Student: The target is PqqD, the bacterial coenzyme PQQ synthesis protein D, with this sequence: MKLKEGILRHHDRNDEYIGVTTGDLAETFNGMIRYNTTTHFILEKLQADTTKEELITSLCQEYDVTPTEASADLTPLLQELTTLGLLEK

The binder is a nanobody, numbered sequentially rather than by an antibody scheme, and it starts as: QVQLQESGGGLVQAGGSLRLSCAVSGSRFRLLDTDWYRQAPGKQRELVASLTSGGSTNYADSVKGRFTITRDNAKNTVYLQMNSLKPEDTAVYYCHASLRVRGPLRLIPEYWGQGTQVTVSS

This is the structural model for those sequences.
Amino acid sequence: MKLKEGILRHHDRNDEYIGVTTGDLAETFNGMIRYNTTTHFILEKLQADTTKEELITSLCQEYDVTPTEASADLTPLLQELTTLGLLEK
Amino acid sequence: QVQLQESGGGLVQAGGSLRLSCAVSGSRFRLLDTDWYRQAPGKQRELVASLTSGGSTNYADSVKGRFTITRDNAKNTVYLQMNSLKPEDTAVYYCHASLRVRGPLRLIPEYWGQGTQVTVSS
């Protein structure tokens, strides 16, 4: 899985980030996403093709969480990115 | 794709009423938190009314008791009933929707309409 190209991402105030779709991707999702620093960490990993297992490993290395907690935290994020049409399979 | 389209704005005499509508495309309407904002010339955009997907409402003090936000899940539409209108209610009114993914990996998709003008004459 990999994040599709065409999202302009910008660090806003108060540990918030904004993503805005551009080009052809705006036809799939014509809006914006507001997300936090921890989600930003995952979106940066998704710049290259990766797996949920690799994302779990990255979260456990960067944060004080178990693999089970990391998997549970990732599920709703990855589902929403898929629903918005922002992931390449 | 979620898109928001406002309608129902116009010119109305002070003391009159208007009902704004916001049509929301897509199947996720019931999951959305929905709001009305307004922006008068030279002022910052302000929250007027909010209605969460769980049914909780909140109103700006300046409109409390005069405005009512509702939704119709069968029609995918959010309404703002505006009664006892005053000249200071003159503004462009915007529909806004958001969906919150809960948990430590927070991501919130947000959607805005183009706005509808409300003008209240004295």

Where on the target does it sit?

Tutor: Along the strand from M32 to Y35 and against the neighboring helices, which carry T38, T39 and I42, and D73 through L84. The binder reaches this site mainly with its CDR3 loop. All structures and outcomes here are computed predictions, untested by experiment.

Student: For the first trial, is L107F predicted to be bad news for binding?

Tutor: No, neither good nor bad. The binder's L107 rests on target I33, Y35, T39 and L77. Phenylalanine keeps I33 and L77 but trades the others for E80, L81 and L84, while binder R28 loses touch with target T83. The exchange seems even, and we keep the starting sequence as the working design.

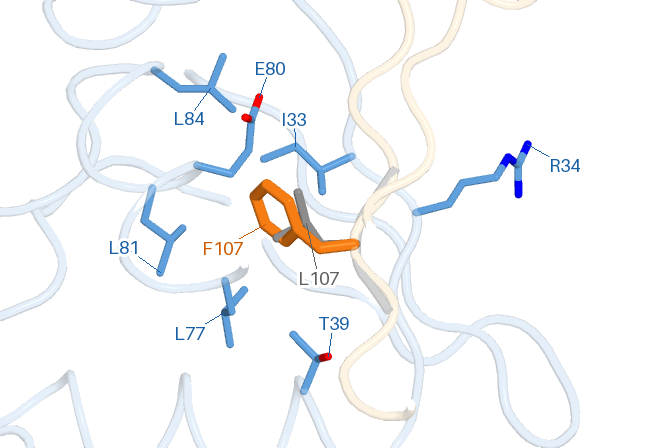
L107F near target I33, L77 and L81, with the old side chain gray, the new one orange and target residues blue. Each close-up shows one of several predicted models, with close polar atoms joined by dashes; the text follows the consensus of the predictions, so the two can differ.

Student: True or false: R28F with Y111P would outperform the working design in the predictions.

Tutor: False, it would badly underperform, with no reliable placement on the target. R28, in CDR1, forms a salt bridge with target E80, and Y111 lies against target F29. The pair removes both a charge and an aromatic ring, so either could be responsible.

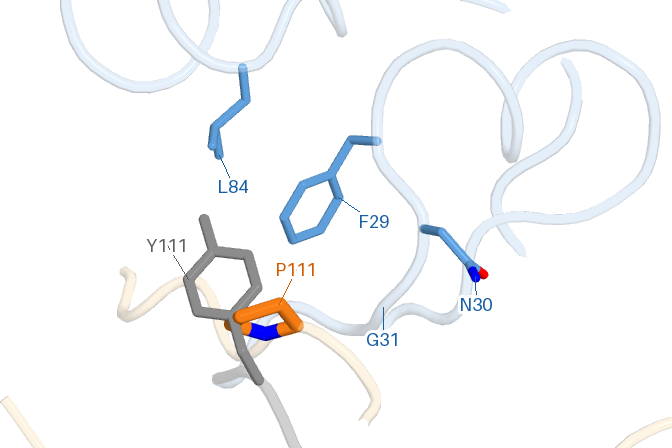
Y111P beside target F29, N30 and G31.

Student: Does predicted binding get worse or better with L105I, R106T and L107R?

Tutor: Much worse, most likely, and the binder's position becomes uncertain. Both leucines touch target L77, while R106 pairs with target E16 and hydrogen-bonds to N36 and T39. Putting a charge among nonpolar neighbors at 107 could be costly, but the trial doesn't separate the three.

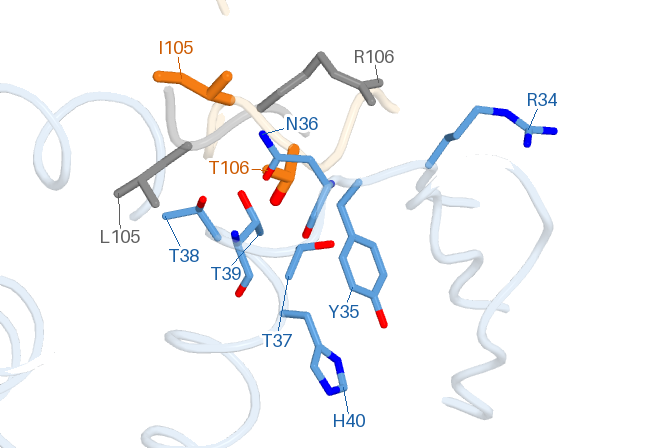
L105I and R106T laid onto the earlier design's pose, near target N36, T38 and T39.

Student: Would I108P with P109E be expected to bind less well than the working design?

Tutor: Yes, far less well, and no convincing complex emerges. I108 pairs backbone to backbone with target R34, and P109 touches target F29 and L84. Proline has no backbone NH to donate, so it may disrupt the pairing at 108, though both mutations are in play.

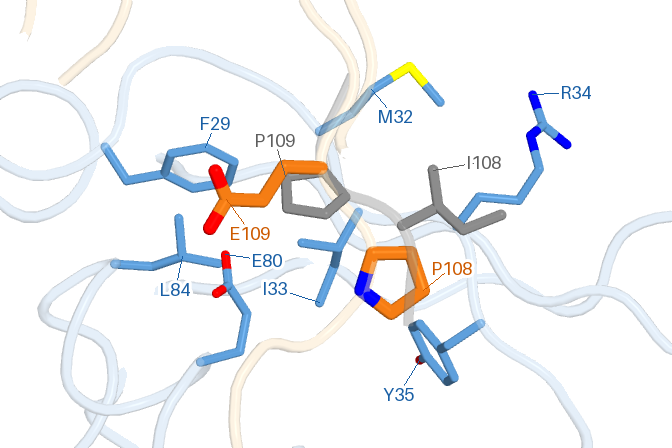
I108P and P109E laid onto the earlier design's pose, near target F29, R34 and L84.

Student: Can L31I, T34A and I108V together out-bind the working design in the predictions?

Tutor: No, they fall far short, leaving the docking in doubt. The binder's L31 and T34, in CDR1, have no steady target contact, and valine should still allow the backbone bond from 108 to target R34. The contacts don't explain this loss.

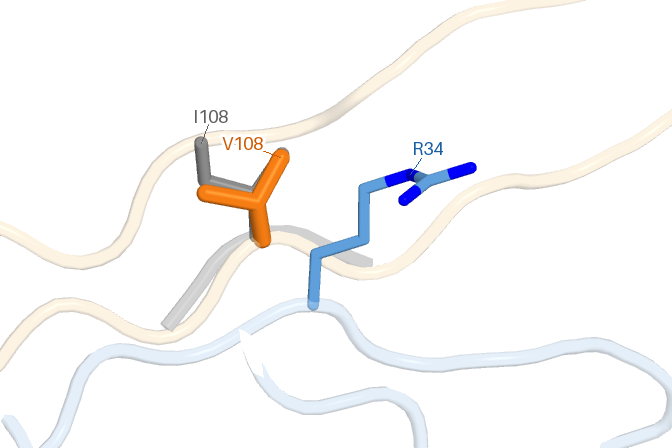
I108V next to target R34.

Student: Is Y111N alone bad news for predicted binding?

Tutor: Yes, very bad news, with no dependable binding arrangement. Tyrosine lays its ring against target F29, and small, polar asparagine offers no comparable surface. Since nothing else changes, I infer that the ring matters, whether for that contact or for supporting the loop.

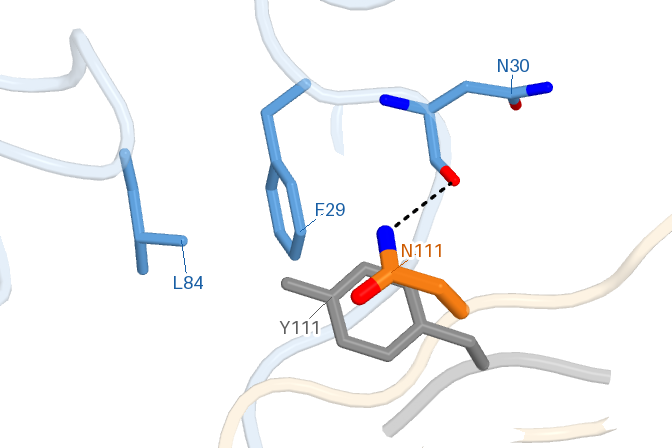
Y111N near target F29, N30 and L84.

Student: True or false: R28W, L105K and L107Q would be predicted to outperform the working design.

Tutor: False, they would underperform by a wide margin, and the complex is unclear. Tryptophan cannot keep the salt bridge to target E80. L105 nestles among target T38, I42, D73, L74 and L77, so it and L107 both lose oily side chains in largely oily surroundings. Any of these could contribute.

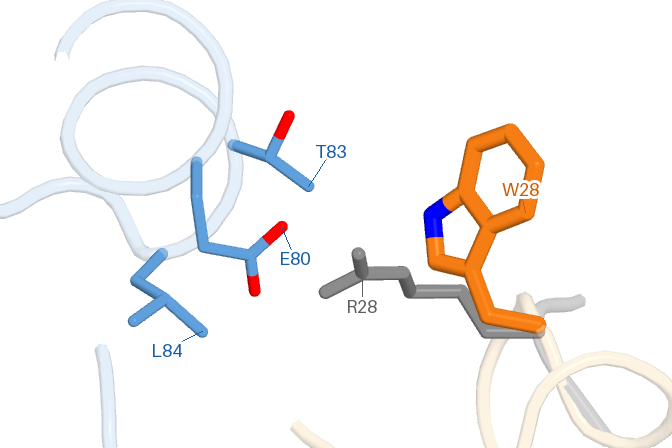
R28W laid onto the earlier design's pose, near target E80, T83 and L84.

Student: Does modelled binding get worse or better with L107M?

Tutor: Most likely neither. Methionine keeps leucine's contacts with target I33, Y35 and L77, drops T39 and adds E80 and L81. Together with phenylalanine, it suggests this spot accepts several sizeable hydrophobic shapes. The working design keeps leucine.

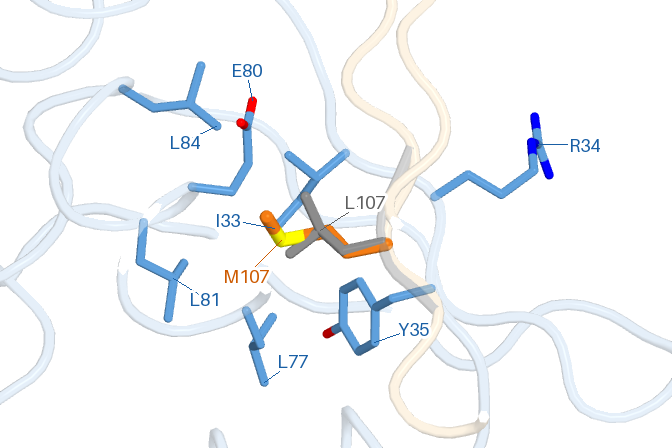
L107M among target I33, Y35, L77 and L81.

Student: Would L99R with L105N be expected to bind less well?

Tutor: Yes, much less well, without a trustworthy pose. L99 only grazes target E80, whereas L105 is lodged between the helices. Polar asparagine seems poorly suited to target I42, L74 and L77, but the new arginine may share the blame.

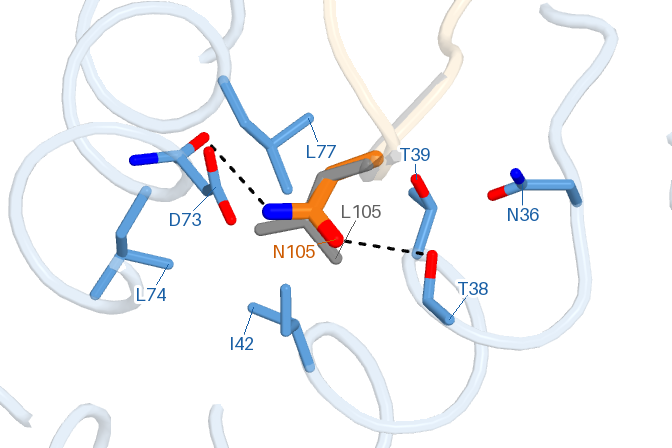
L105N facing target I42, L74 and L77.

Student: Can R28H with L107V out-bind the working design, by prediction?

Tutor: No, it falls far short, and its placement is unresolved. Histidine is shorter than arginine and mostly uncharged, a weak partner for target E80. Valine may be too short to span target I33 and L77. We can't tell which matters more.

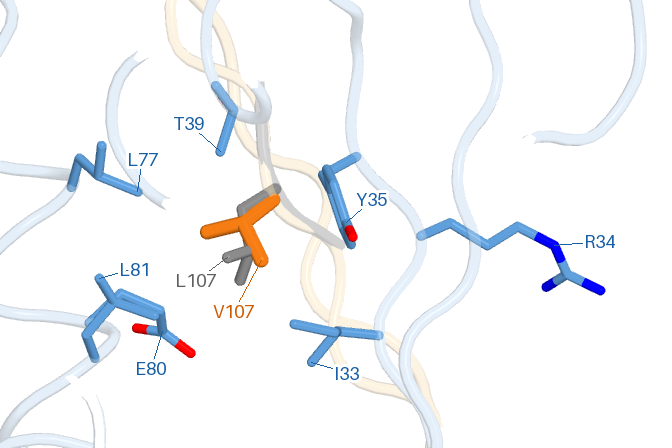
L107V near target I33, Y35 and L77.

Student: Is R100L bad news for the binder's predicted affinity?

Tutor: No, it's good news, and R100L enters the working design. Neither arginine nor leucine at this CDR3 position steadily touches the target. Elsewhere, L107 gains contact with target E80, and R106 loses its backbone pairing with target N36. The effect may come through loop shape, but the contacts don't settle it.

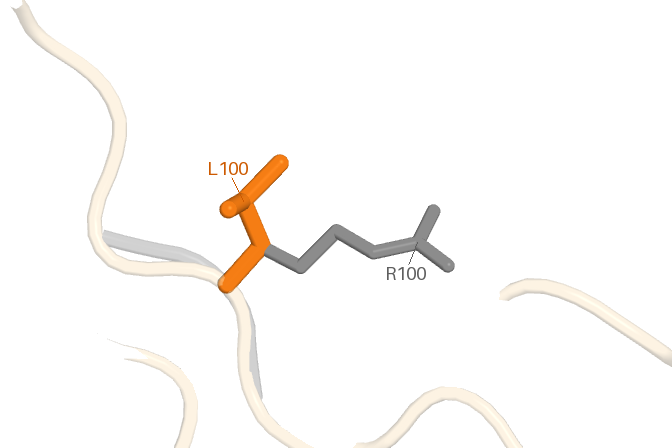
R100L, with no target residue close enough to be drawn.

Student: True or false: S98G with P104G would outperform this new working design in the predictions.

Tutor: False, it would underperform severely, with no clear docking. S98 has no steady target contact, while P104 leans on target D73 and hydrogen-bonds to N36 through its backbone. Two glycines may leave CDR3 too flexible.

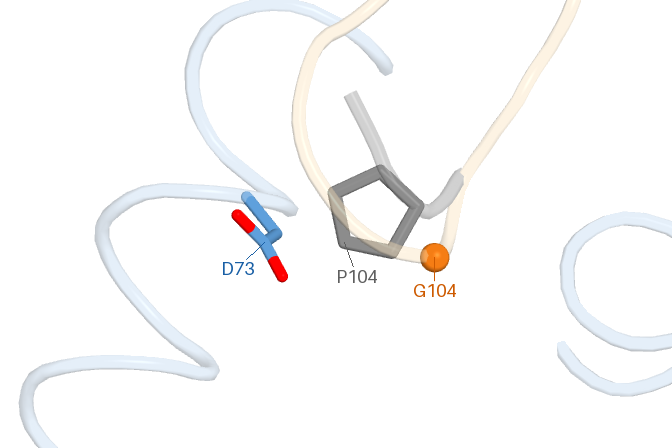
P104G beside target D73.

Student: Does predicted binding get worse or better with L105I, I108V and P109E?

Tutor: Better, most likely, and all three are carried forward. I105 stays between the helices but loses target I42 and a backbone bond to T39. V108 keeps the backbone pairing with target R34. E109 retains target E80 and L84 but leaves F29, and it puts a negative charge near E80, which is normally unfavorable.

Elsewhere, binder Q1 and V2 gain hydrogen bonds to target E27 and N30, R106 regains its pairing with N36, and L107 loses E80 and L81. Those new bonds may outweigh the losses, but this trial credits no single mutation.

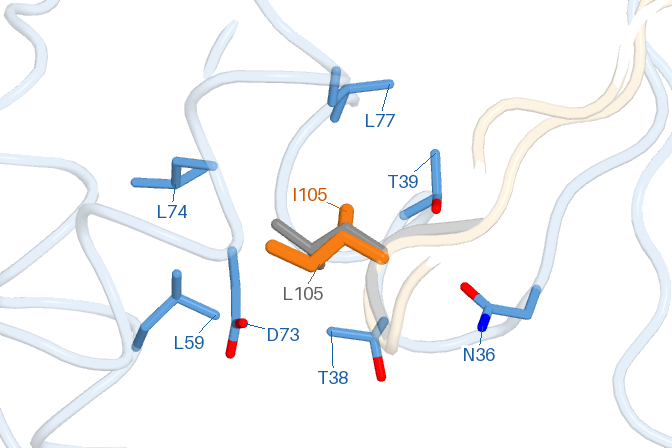
L105I among target T38, T39, L74 and L77.

Student: Would V101K, L107Y and E109I be expected to bind less well?

Tutor: Yes, less well. V101 touches target P76 and E80, and lysine keeps only P76. Y107 adds target Y35, E80 and a hydrogen bond to the P76 backbone, while I109 adds F29 and I33. However, the Q1 and V2 bonds disappear, and I105 loses target T38. The local gains may come at the expense of the wider fit.

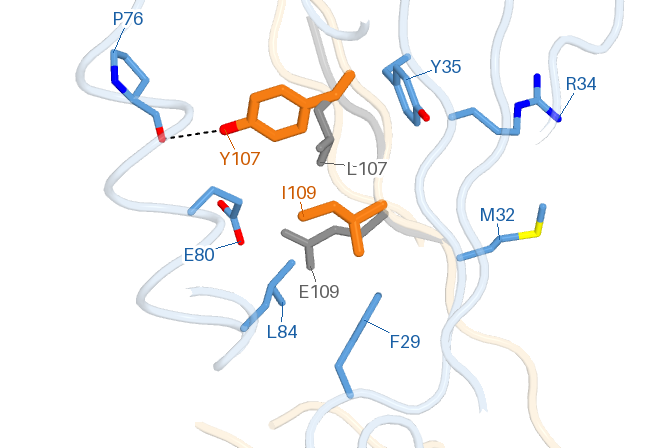
L107Y and E109I near target F29, Y35, P76 and E80.

Student: Can E109R with E110H out-bind the working design in the predictions?

Tutor: No, it falls far short, and no credible pose remains. Arginine at 109 looks like a natural partner for target E80, but E110 pairs with the target M32 backbone and forms a salt bridge with R34. Losing that bridge, or losing glutamate at 109, could explain the drop.

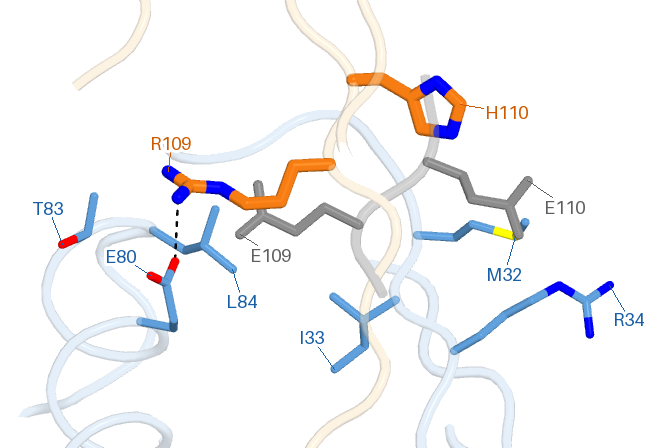
E109R and E110H near target M32, R34 and E80.

Student: Is R28K bad news for predicted binding?

Tutor: Yes, it's bad news, even though lysine keeps the salt bridge with target E80. Arginine's broader charged group may hold the carboxylate better, but the contacts show no difference.

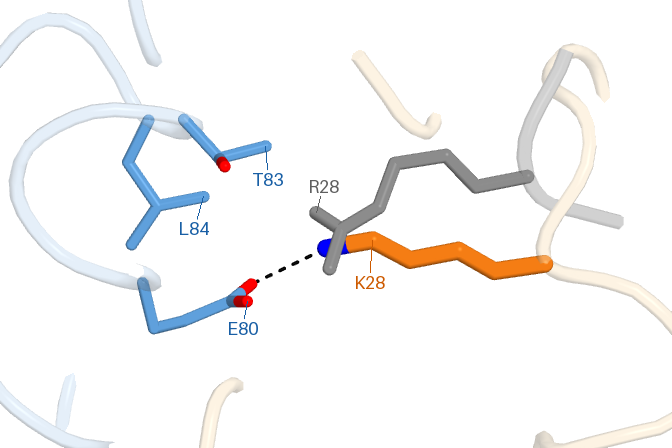
R28K beside target E80, T83 and L84.

Student: True or false: I105L with V108I would be predicted to outperform the working design.

Tutor: True, it would, and both reversions are kept. L105 recovers target I42 and the backbone bond to T39, while I108 pairs with target R34 just as valine does. The visible gains are at 105, where leucine may reach further, although the two change together.

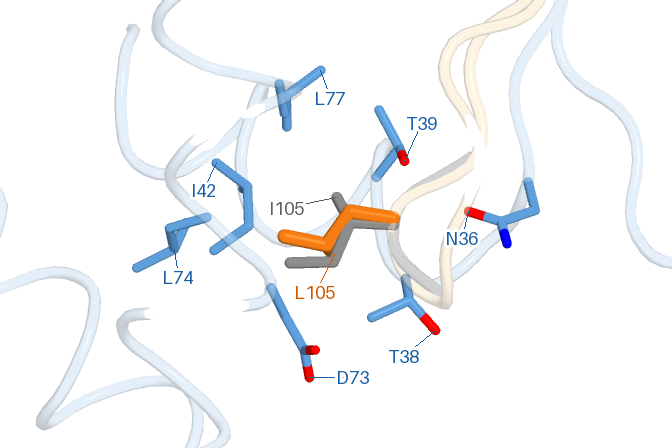
I105L among target T39, I42, L74 and L77.

Student: On this working design, does modelled binding get worse or better with S98G and P104G?

Tutor: Worse, most likely, though this time the binder stays in place. Position 98 still makes no steady contact. G104 keeps the backbone bond to target N36 but loses D73, while L105 gains target L59. The pair loses on both backgrounds, which fits a loop that benefits from stiffness.

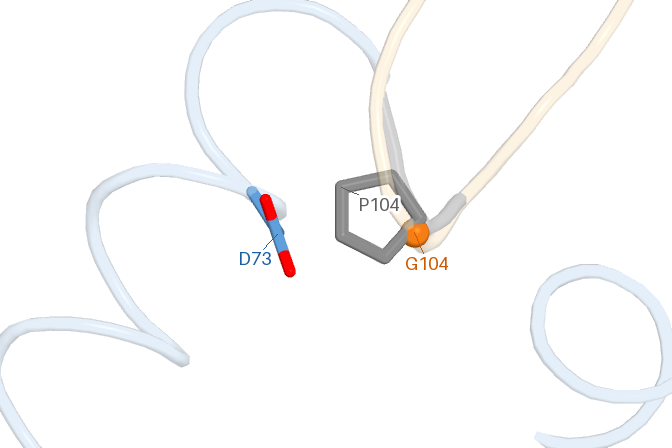
P104G next to target D73.

Student: Would R106S with E110L be expected to bind less well?

Tutor: No, about as well, so the working design stands. S106 replaces arginine's backbone pairing and packing at target N36 with another hydrogen bond, and keeps the bond to T39. L110 loses the salt bridge to target R34 but still pairs with and touches M32. That bridge therefore seems dispensable, at least in this combination.

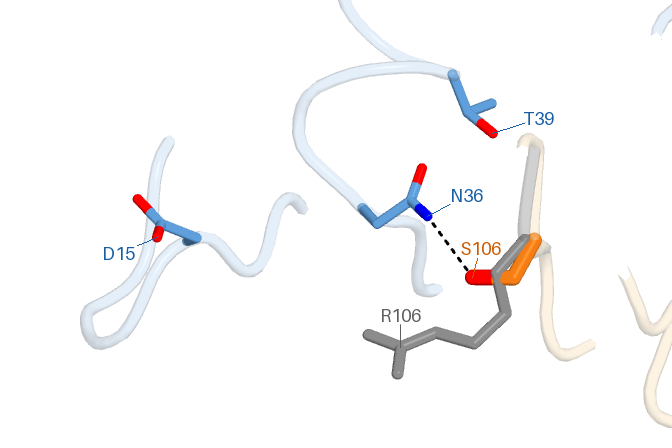
R106S near target D15, N36 and T39.

Student: Which design is best overall?

Tutor: The one carrying just R100L and P109E: QVQLQESGGGLVQAGGSLRLSCAVSGSRFRLLDTDWYRQAPGKQRELVASLTSGGSTNYADSVKGRFTITRDNAKNTVYLQMNSLKPEDTAVYYCHASLLVRGPLRLIEEYWGQGTQVTVSS

It is predicted to bind far better than the start, with a confidently modelled interface. Because 105 and 108 are back to their original residues, P109E alone accounts for the gain after R100L, despite its closeness to target E80. That also makes I108P the likelier culprit in their joint trial.

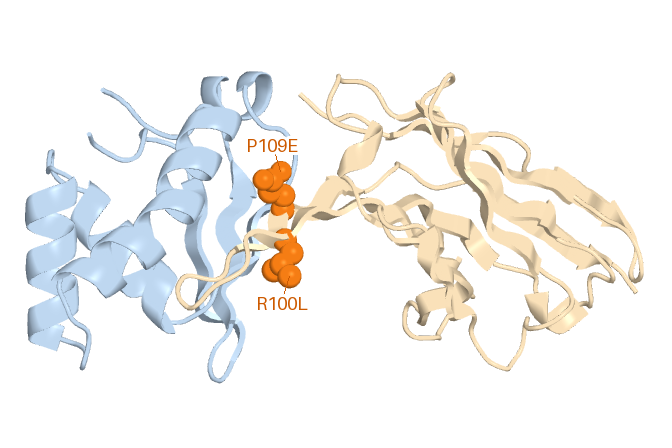
The whole final complex, with the target pale blue, the binder pale orange and the side chains that differ from the start as orange spheres.

Student: So what does this target want from a binder?

Tutor: The predictions favor a CDR3 whose backbone at 106, 108 and 110 pairs with target N36, R34 and M32, with some freedom in the side chains at 106 and 110. They favor leucine at 105 between the helices, and leucine, methionine or phenylalanine at 107 against target I33 and L77. Around that core they prefer tyrosine at 111 on target F29, arginine at 28 for target E80, leucine at 100 and glutamate at 109, with the binder's N-terminus bonding near target E27 and N30.

They disfavor asparagine at 111 and lysine at 28. Less certainly, since these come in combinations, they argue against polar or charged residues at 105 and 107, proline at 108, and glycines at both 98 and 104.